Mutating a nanobody against a DUF4327 protein

The target is a DUF4327 domain-containing protein from Nostocales, possibly one domain of it: MIQQVIHPMVKLQHNVQSLIESNIIKSDDKIWKIALLYGDEWQYWKQELLDFGFSTQDPIGDLLAVETWDDE

The starting nanobody, numbered sequentially along its chain, is: EVQLVESGGGLVQAGGSLRLSCAASGSYTLSSNLRWYRQAPGKQRELVASIASNGRTLYVDSVKGRFTISRDNAENTLYLQMNSLKPEDTAVYYCWDREDELSDIDYWGQGTQVTVSS

Computed backbone of the complex, before any changes:
Amino acid sequence: MIQQVIHPMVKLQHNVQSLIESNIIKSDDKIWKIALLYGDEWQYWKQELLDFGFSTQDPIGDLLAVETWDDE
Amino acid sequence: EVQLVESGGGLVQAGGSLRLSCAASGSYTLSSNLRWYRQAPGKQRELVASIASNGRTLYVDSVKGRFTISRDNAENTLYLQMNSLKPEDTAVYYCWDREDELSDIDYWGQGTQVTVSS
Repeated sequence: MIQQVIHPMVKLQHNVQSLIESNIIKSDDKIWKIALLYGDEWQYWKQELLDFGFSTQDPIGDLLAVETWDDE
Repeated sequence: EVQLVESGGGLVQAGGSLRLSCAASGSYTLSSNLRWYRQAPGKQRELVASIASNGRTLYVDSVKGRFTISRDNAENTLYLQMNSLKPEDTAVYYCWDREDELSDIDYWGQGTQVTVSS
């Protein structure tokens, strides 16, 4: 089943989970490691993270634990 | 000196409800980015819920639909409404405040114990 609509943060979570499964990053690494891997694409993800109160100093595990991204 | 103080914890039966509060001491105004974390015995501290200045909220999978994070700016207080509690929710709950989004300084409360019996 292909997801028809993917929240940007859910898409990010999926990509990050894949990096963990490949042993490229760990859940206790800080989010800035993702920023280094994404380069110019990071500007988009950074804005979404900031809108939810995340920063580059937060652990990746906190990002992955989120189930609900409420835009209300 | 900033001190965050949690309250509202206690012992409750599964299916019950609790409302946690977090207030700052002195003249400190809670920042724009507030969170609840929890730590069960033998486990690492984990995110529960977060509320940002624009009102956006987020929740982790284990509490989705059961917990509600909110804040009251007039009372300078952060809340966590916890419904349909389960034994796996047993933990020390901490409020968290990042002083400024450009700062490396985080403030933590000392925690309030929540125990959910089966």

Every structure and outcome here comes from computational prediction, and none from an experiment.

The first design makes the mutations Ser50Arg/Arg56Leu in CDR2 of the starting nanobody, which serves as the parent. Ser50 grazes target Phe52, while Arg56 lies against that ring and forms a salt bridge with target Asp51. In this variant, the predicted interaction is weakened. No reliable pose emerges, but leucine cannot keep the salt bridge, and arginine may crowd position 50.

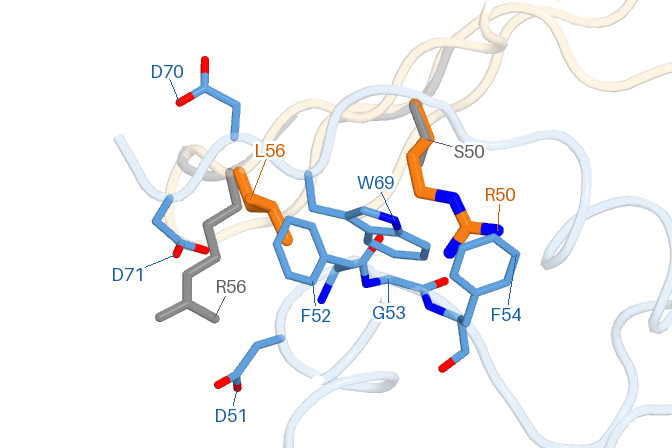
Ser50Arg/Arg56Leu laid onto the parent's pose near target Asp51 and Phe52, with old side chains gray, new ones orange and target residues blue. These views use one predicted model apiece and draw its polar contacts as dashes; the text counts only contacts that most of the models share.

Asn33Ser/Arg35Ile changes CDR1. Asn33 rests on target Gly53, and Arg35 hydrogen-bonds to that glycine's backbone and pairs with target Asp58. The computed outcome is a loss of binding. The geometry is uncertain, though an isoleucine side chain can supply neither of arginine's polar interactions.

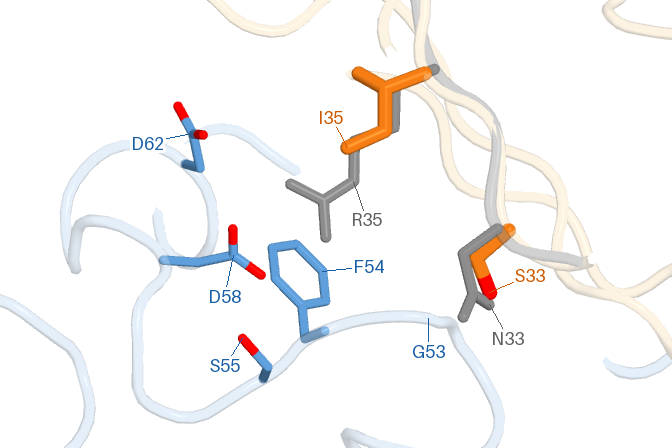
Asn33Ser/Arg35Ile laid onto the parent's pose near target Gly53 and Asp58.

Arg56Lys/Tyr59Val alters the partner of target Asp51 and a tyrosine that leans on target Thr68 and shares backbone hydrogen bonds with target Glu67 and Thr68. The pair is predicted to be unfavorable for binding. Keeping a positive charge at 56 is not enough here, but with no dependable pose, either mutation could be responsible.

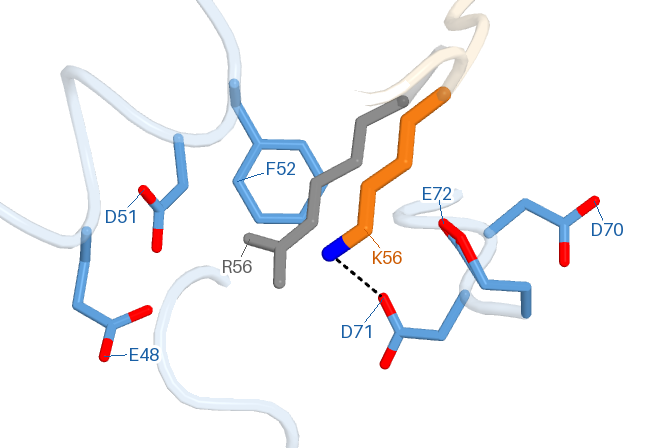
Arg56Lys beside target Asp51, Phe52 and Asp71.

Tyr59Asn/Asp104Thr changes the same tyrosine and a CDR3 aspartate that brushes target Gln57. Carrying both, the nanobody is expected to bind about as well as the parent, which is retained. The ring at 59 may be dispensable, since backbone bonds do not require it, although the modelled pose is too uncertain to confirm that they survive.

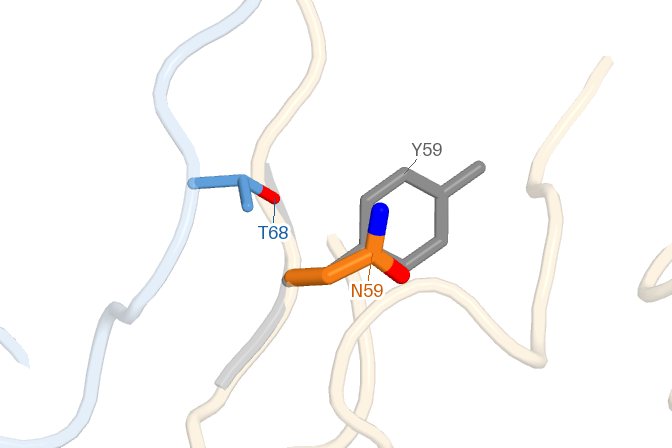
Tyr59Asn beside target Thr68.

Leu58Lys/Asp104Gly again replaces that aspartate, along with a CDR2 leucine nestled among target Phe52, Phe54, Val66 and Trp69. The prediction marks this as probably a worse binder. Its placement is unresolved, but burying a charge in such a hydrophobic patch would plausibly be costly.

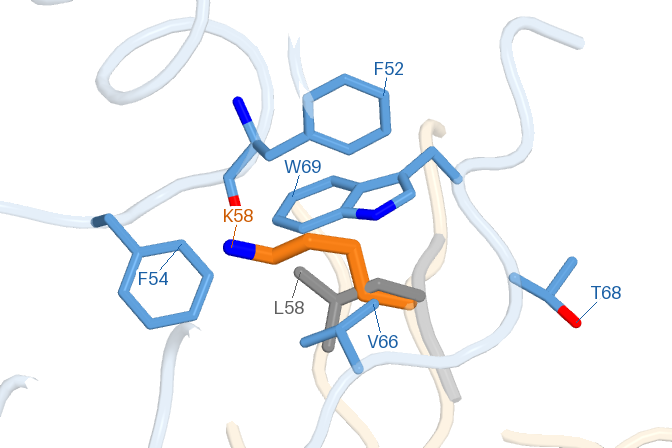
Leu58Lys laid onto the parent's pose among target Phe52, Phe54, Val66 and Trp69.

Arg56Leu/Arg98Ala removes the arginine facing target Asp51 and a CDR3 arginine that hydrogen-bonds to target Ser55 and pairs with target Asp58. Placed in the parent, these mutations shift predicted binding unfavorably. No trustworthy structure results, and the likely cost is the loss of salt bridges to an acidic surface.

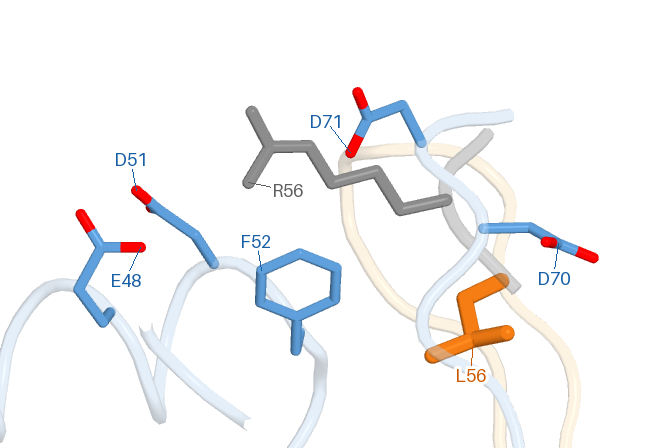
Arg56Leu beside target Asp51 and Phe52.

Arg35Asn/Trp96Arg changes two neighbors of target Asp58: Arg35 pairs with it, and Trp96 of CDR3 only skims it. In this variant, the modelled interaction is weakened. The contacts cannot be assigned, but an arginine at 96 apparently does not stand in for the one at 35.

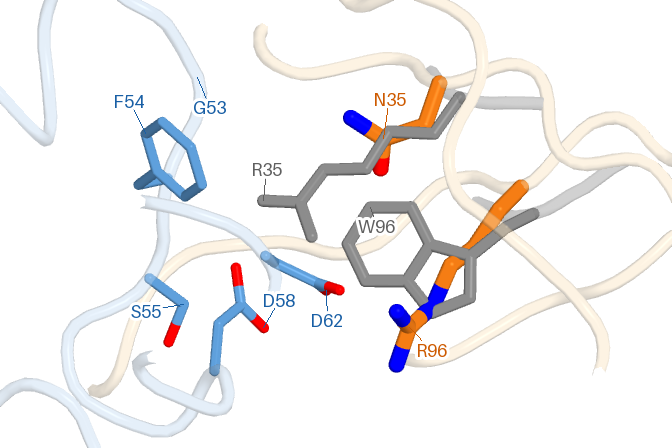
Arg35Asn/Trp96Arg near target Gly53, Asp58 and Asp62.

Asn33Leu/Ala52Leu/Arg98Lys alters residues touching target Gly53, Phe52 and Asp58, respectively. The predicted result for engagement of the target is a loss. Without a settled pose, crowding by the leucines cannot be told apart from the loss of arginine's broad hydrogen-bonding group.

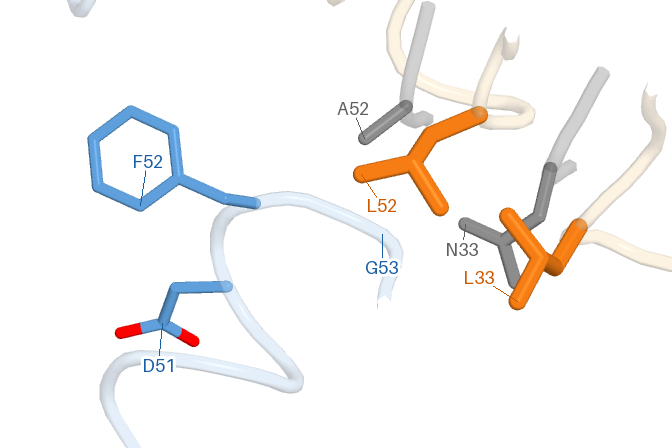
Asn33Leu/Ala52Leu near target Asp51, Phe52 and Gly53.

Asn54His/Arg56Phe/Arg98Lys replaces the arginines at 56 and 98, which pair with target aspartates, and a CDR2 asparagine that hydrogen-bonds to the backbone of target Asp51. The combination is computed to be unfavorable for binding. It yields no clear pose, though disturbing the polar contacts around target Asp51 may contribute.

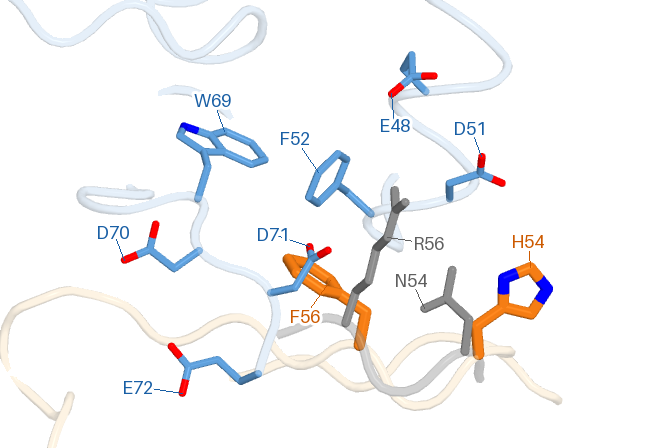
Asn54His/Arg56Phe near target Asp51 and Phe52.

Ser31Gly/Ser32Ala/Leu58Ala changes two CDR1 serines with no lasting target contact and trims the leucine in the target's hydrophobic patch. With these mutations, the nanobody is predicted to bind more strongly, and it becomes the parent. Ala58 still touches target Val66 and Trp69 but no longer reaches Phe52 or Phe54. The contacts alone do not explain the gain. A small nonpolar residue may fit more easily, or the serine replacements may reshape CDR1.

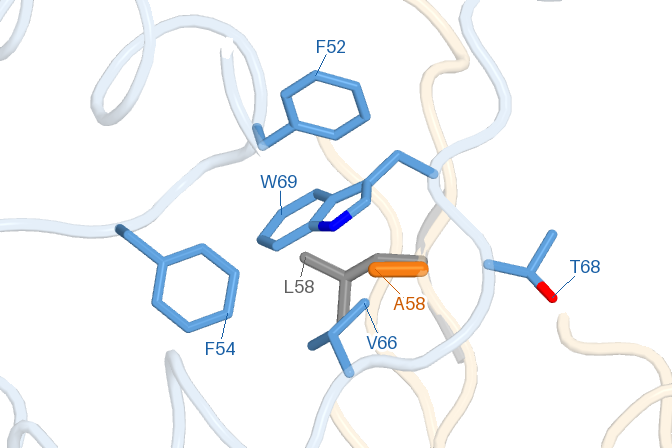
Leu58Ala among target Phe52, Phe54, Val66 and Trp69.

Leu34Gln/Leu102Asp replaces leucines in CDR1 and CDR3, neither in steady contact with the target. By prediction, this is probably a better binder, and both mutations are carried forward. Asp102 forms a salt bridge with target Lys46, lies against target Leu50 and Thr56, and hydrogen-bonds to target Ser55 and Thr56. Elsewhere, binder Asn33 gains a bond to the backbone of target Gly53, while binder Arg56 loses a salt bridge with target Asp71. The new polar anchor is the likeliest reason, though Gln34 may help indirectly.

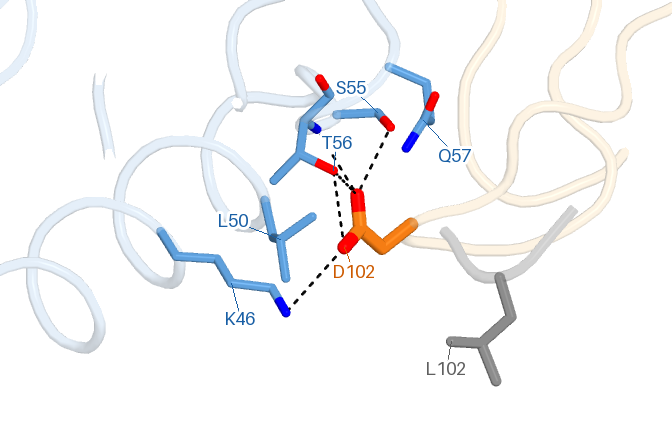
Leu102Asp beside target Lys46, Leu50, Ser55 and Thr56.

Arg35Phe/Arg98Glu replaces both arginines that, in this parent, pair with target Asp58 and bond to the backbone of target Gly53. Together the mutations shift predicted binding sharply for the worse. No credible pose remains, plausibly because target Asp58 loses both positive partners and would face a negative charge instead.

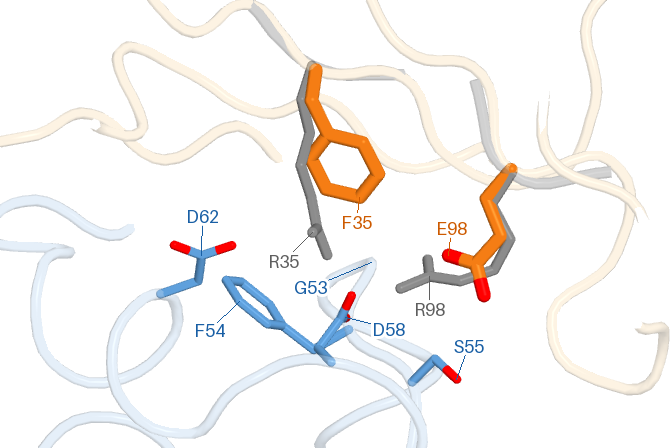
Arg35Phe/Arg98Glu laid onto the parent's pose near target Gly53 and Asp58.

Ser50Phe/Arg98Lys/Asp104Arg changes a serine just reaching target Gly53, the CDR3 partner of target Asp58, and an aspartate now resting on target Gln57. In this variant, the predicted interaction is greatly weakened. The pose is unreliable. Bulk at 50 and lysine at 98 have both appeared in earlier losses, but neither is isolated.

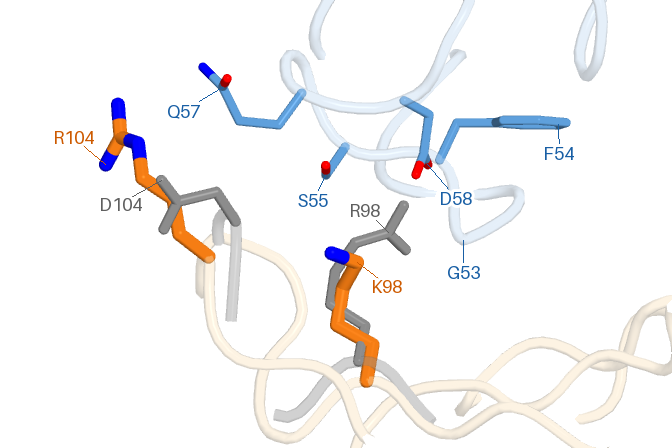
Arg98Lys/Asp104Arg near target Ser55, Gln57 and Asp58.

Tyr59Trp/Asp102Val enlarges the residue whose backbone pairs with target Glu67 and Thr68, and replaces the partner of target Lys46. The modelled outcome is a loss of binding. Trp59 keeps the backbone bonds and touches target Thr68 and Asp70, whereas Val102 makes no stable contact. This points to the missing aspartate, since neither leucine nor valine engages the target from 102.

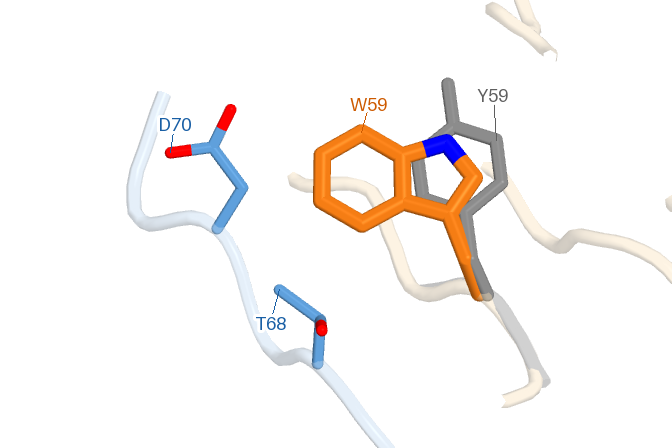
Tyr59Trp beside target Thr68 and Asp70.

Ala52His/Asp106Thr changes a CDR2 alanine touching target Phe52 and a CDR3 aspartate with no persistent contact. The pair is predicted to be favorable for binding and joins the parent. His52 lies against target Asp51 and Phe52 and hydrogen-bonds to the backbone of target Leu50, while binder Asn33 gives up its bond to target Gly53. Histidine's ability both to pack and to bond may help, as may shedding a negative charge at 106 against an acidic target.

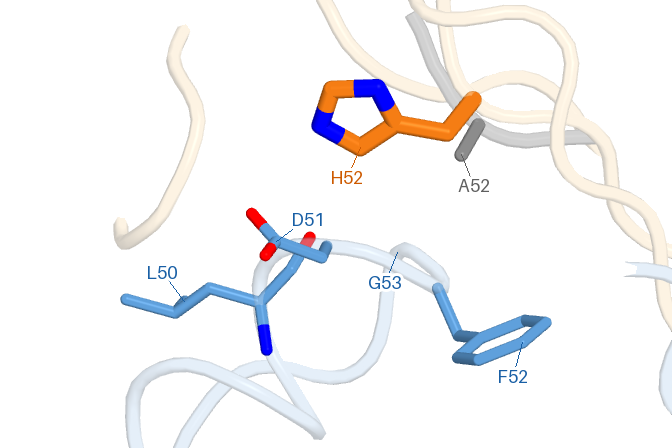
Ala52His beside target Leu50, Asp51 and Phe52.

Ser50Val/Thr57Met alters a serine in light contact with target Phe52 and a CDR2 threonine that bonds to target Asp70 through both backbone and side chain. Carrying these, the nanobody is expected to be a weaker binder than the parent. Val50 meets target Gly53 and Phe54, and Met57 keeps the backbone bond but trades the side-chain bond for packing. Binder Arg98 also loses its hydrogen bond to target Ser55. These losses, or crowding at 50, seem to outweigh new salt bridges elsewhere.

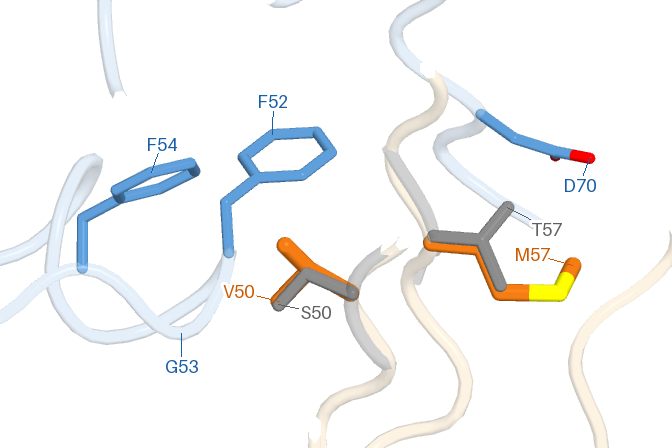
Ser50Val/Thr57Met near target Gly53, Phe54 and Asp70.

His52Ala/Glu101Pro removes the histidine bonded to target Leu50 and a CDR3 glutamate that touches the same leucine, close to the like charge of target Asp51. The computation suggests a neutral change, so the parent stays. Ala52 touches only target Phe52, Pro101 has no steady contact, and binder Asp102 regains a bond to target Ser55. Relief of repulsion may offset the lost contacts, or the histidine may matter less than its contacts suggest.

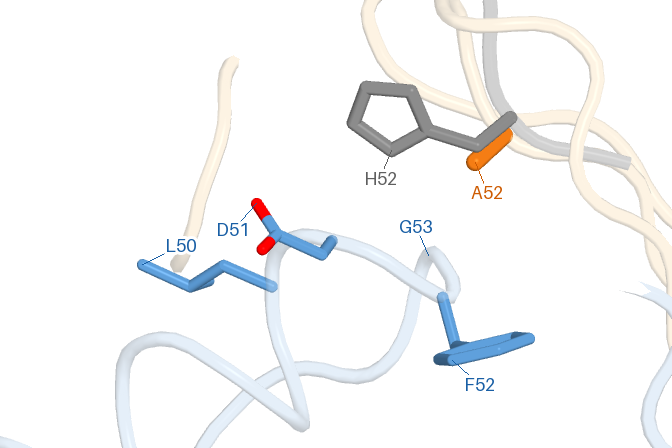
His52Ala beside target Leu50, Asp51 and Phe52.

Gly55Gln/Tyr59Gly changes a CDR2 glycine that grazes target Glu72 and the tyrosine paired with the target's strand at Glu67 and Thr68. Introduced into the parent, the mutations lower predicted binding by a wide margin. Gln55 finds no lasting partner, and the strand pairing slips. Gly59 loses the bond to target Thr68, and binder Thr57 switches its backbone bond from target Asp70 to Trp69. Binder Arg56 also loses its salt bridge with target Asp51. Since asparagine at 59 appears tolerated, glycine's flexibility there, or its removal from 55, is a likelier cause than the missing ring.

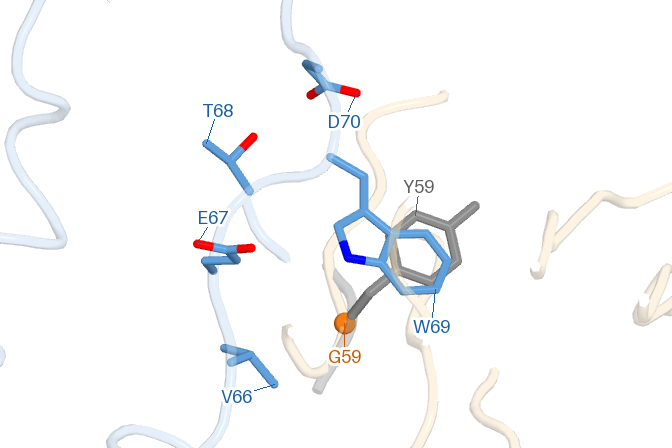
Tyr59Gly beside target Glu67, Thr68, Trp69 and Asp70.

Asn33Leu/Arg98Lys replaces the asparagine on target Gly53 and the arginine that engages target Ser55 and Asp58. In this variant, the computed interaction is much weaker, with no dependable pose. Every design containing Arg98Lys fares worse than its parent, suggesting that arginine's shape matters beyond its charge, although leucine at 33 could share the blame.

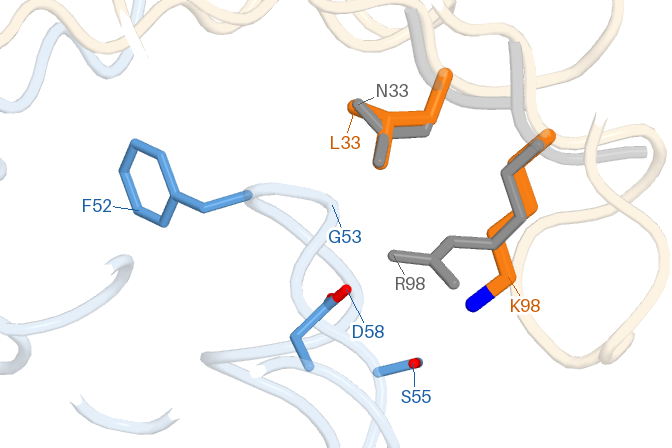
Asn33Leu/Arg98Lys near target Gly53, Ser55 and Asp58.

The best design overall carries Ser31Gly/Ser32Ala/Leu34Gln/Ala52His/Leu58Ala/Leu102Asp/Asp106Thr. It has a confidently modelled interface and is predicted to bind far better than the starting nanobody. Its sequence is: EVQLVESGGGLVQAGGSLRLSCAASGSYTLGANQRWYRQAPGKQRELVASIHSNGRTAYVDSVKGRFTISRDNAENTLYLQMNSLKPEDTAVYYCWDREDEDSDITYWGQGTQVTVSS

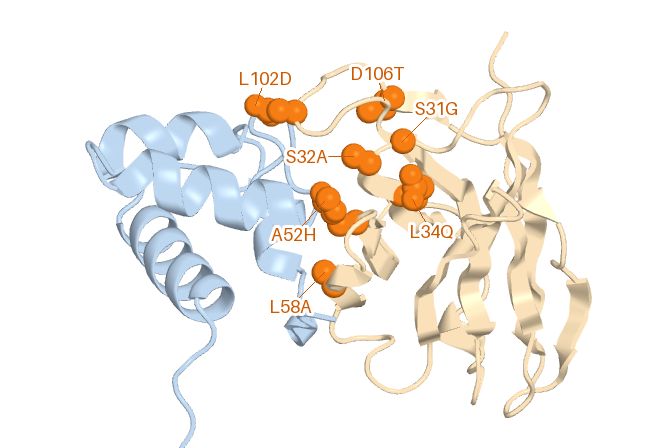
The whole final complex, with the target pale blue, the binder pale orange and the side chains that differ from the start as orange spheres.

Against this target, the predictions favor a binder that meets acidic residues with arginine: Arg35 and Arg98 for target Asp58, and Arg56 for target Asp51. Every design replacing one of these loses predicted binding, though always alongside other mutations. Negative charge is favored at binder position 102, where aspartate reaches target Lys46 and the backbone of target Thr56.

In CDR2, the predictions favor keeping the backbones of Thr57 and Tyr59 paired with the target strand from Glu67 to Asp70, with a small nonpolar residue at 58 facing target Val66 and Trp69. Histidine suits binder position 52, although its own contribution is unproven. The choices to avoid, all inferred from combined mutations, are side chains larger than serine at 50, lysine at 58 or 98, leucine at 33, glycine at 59 and a hydrophobic residue at 102.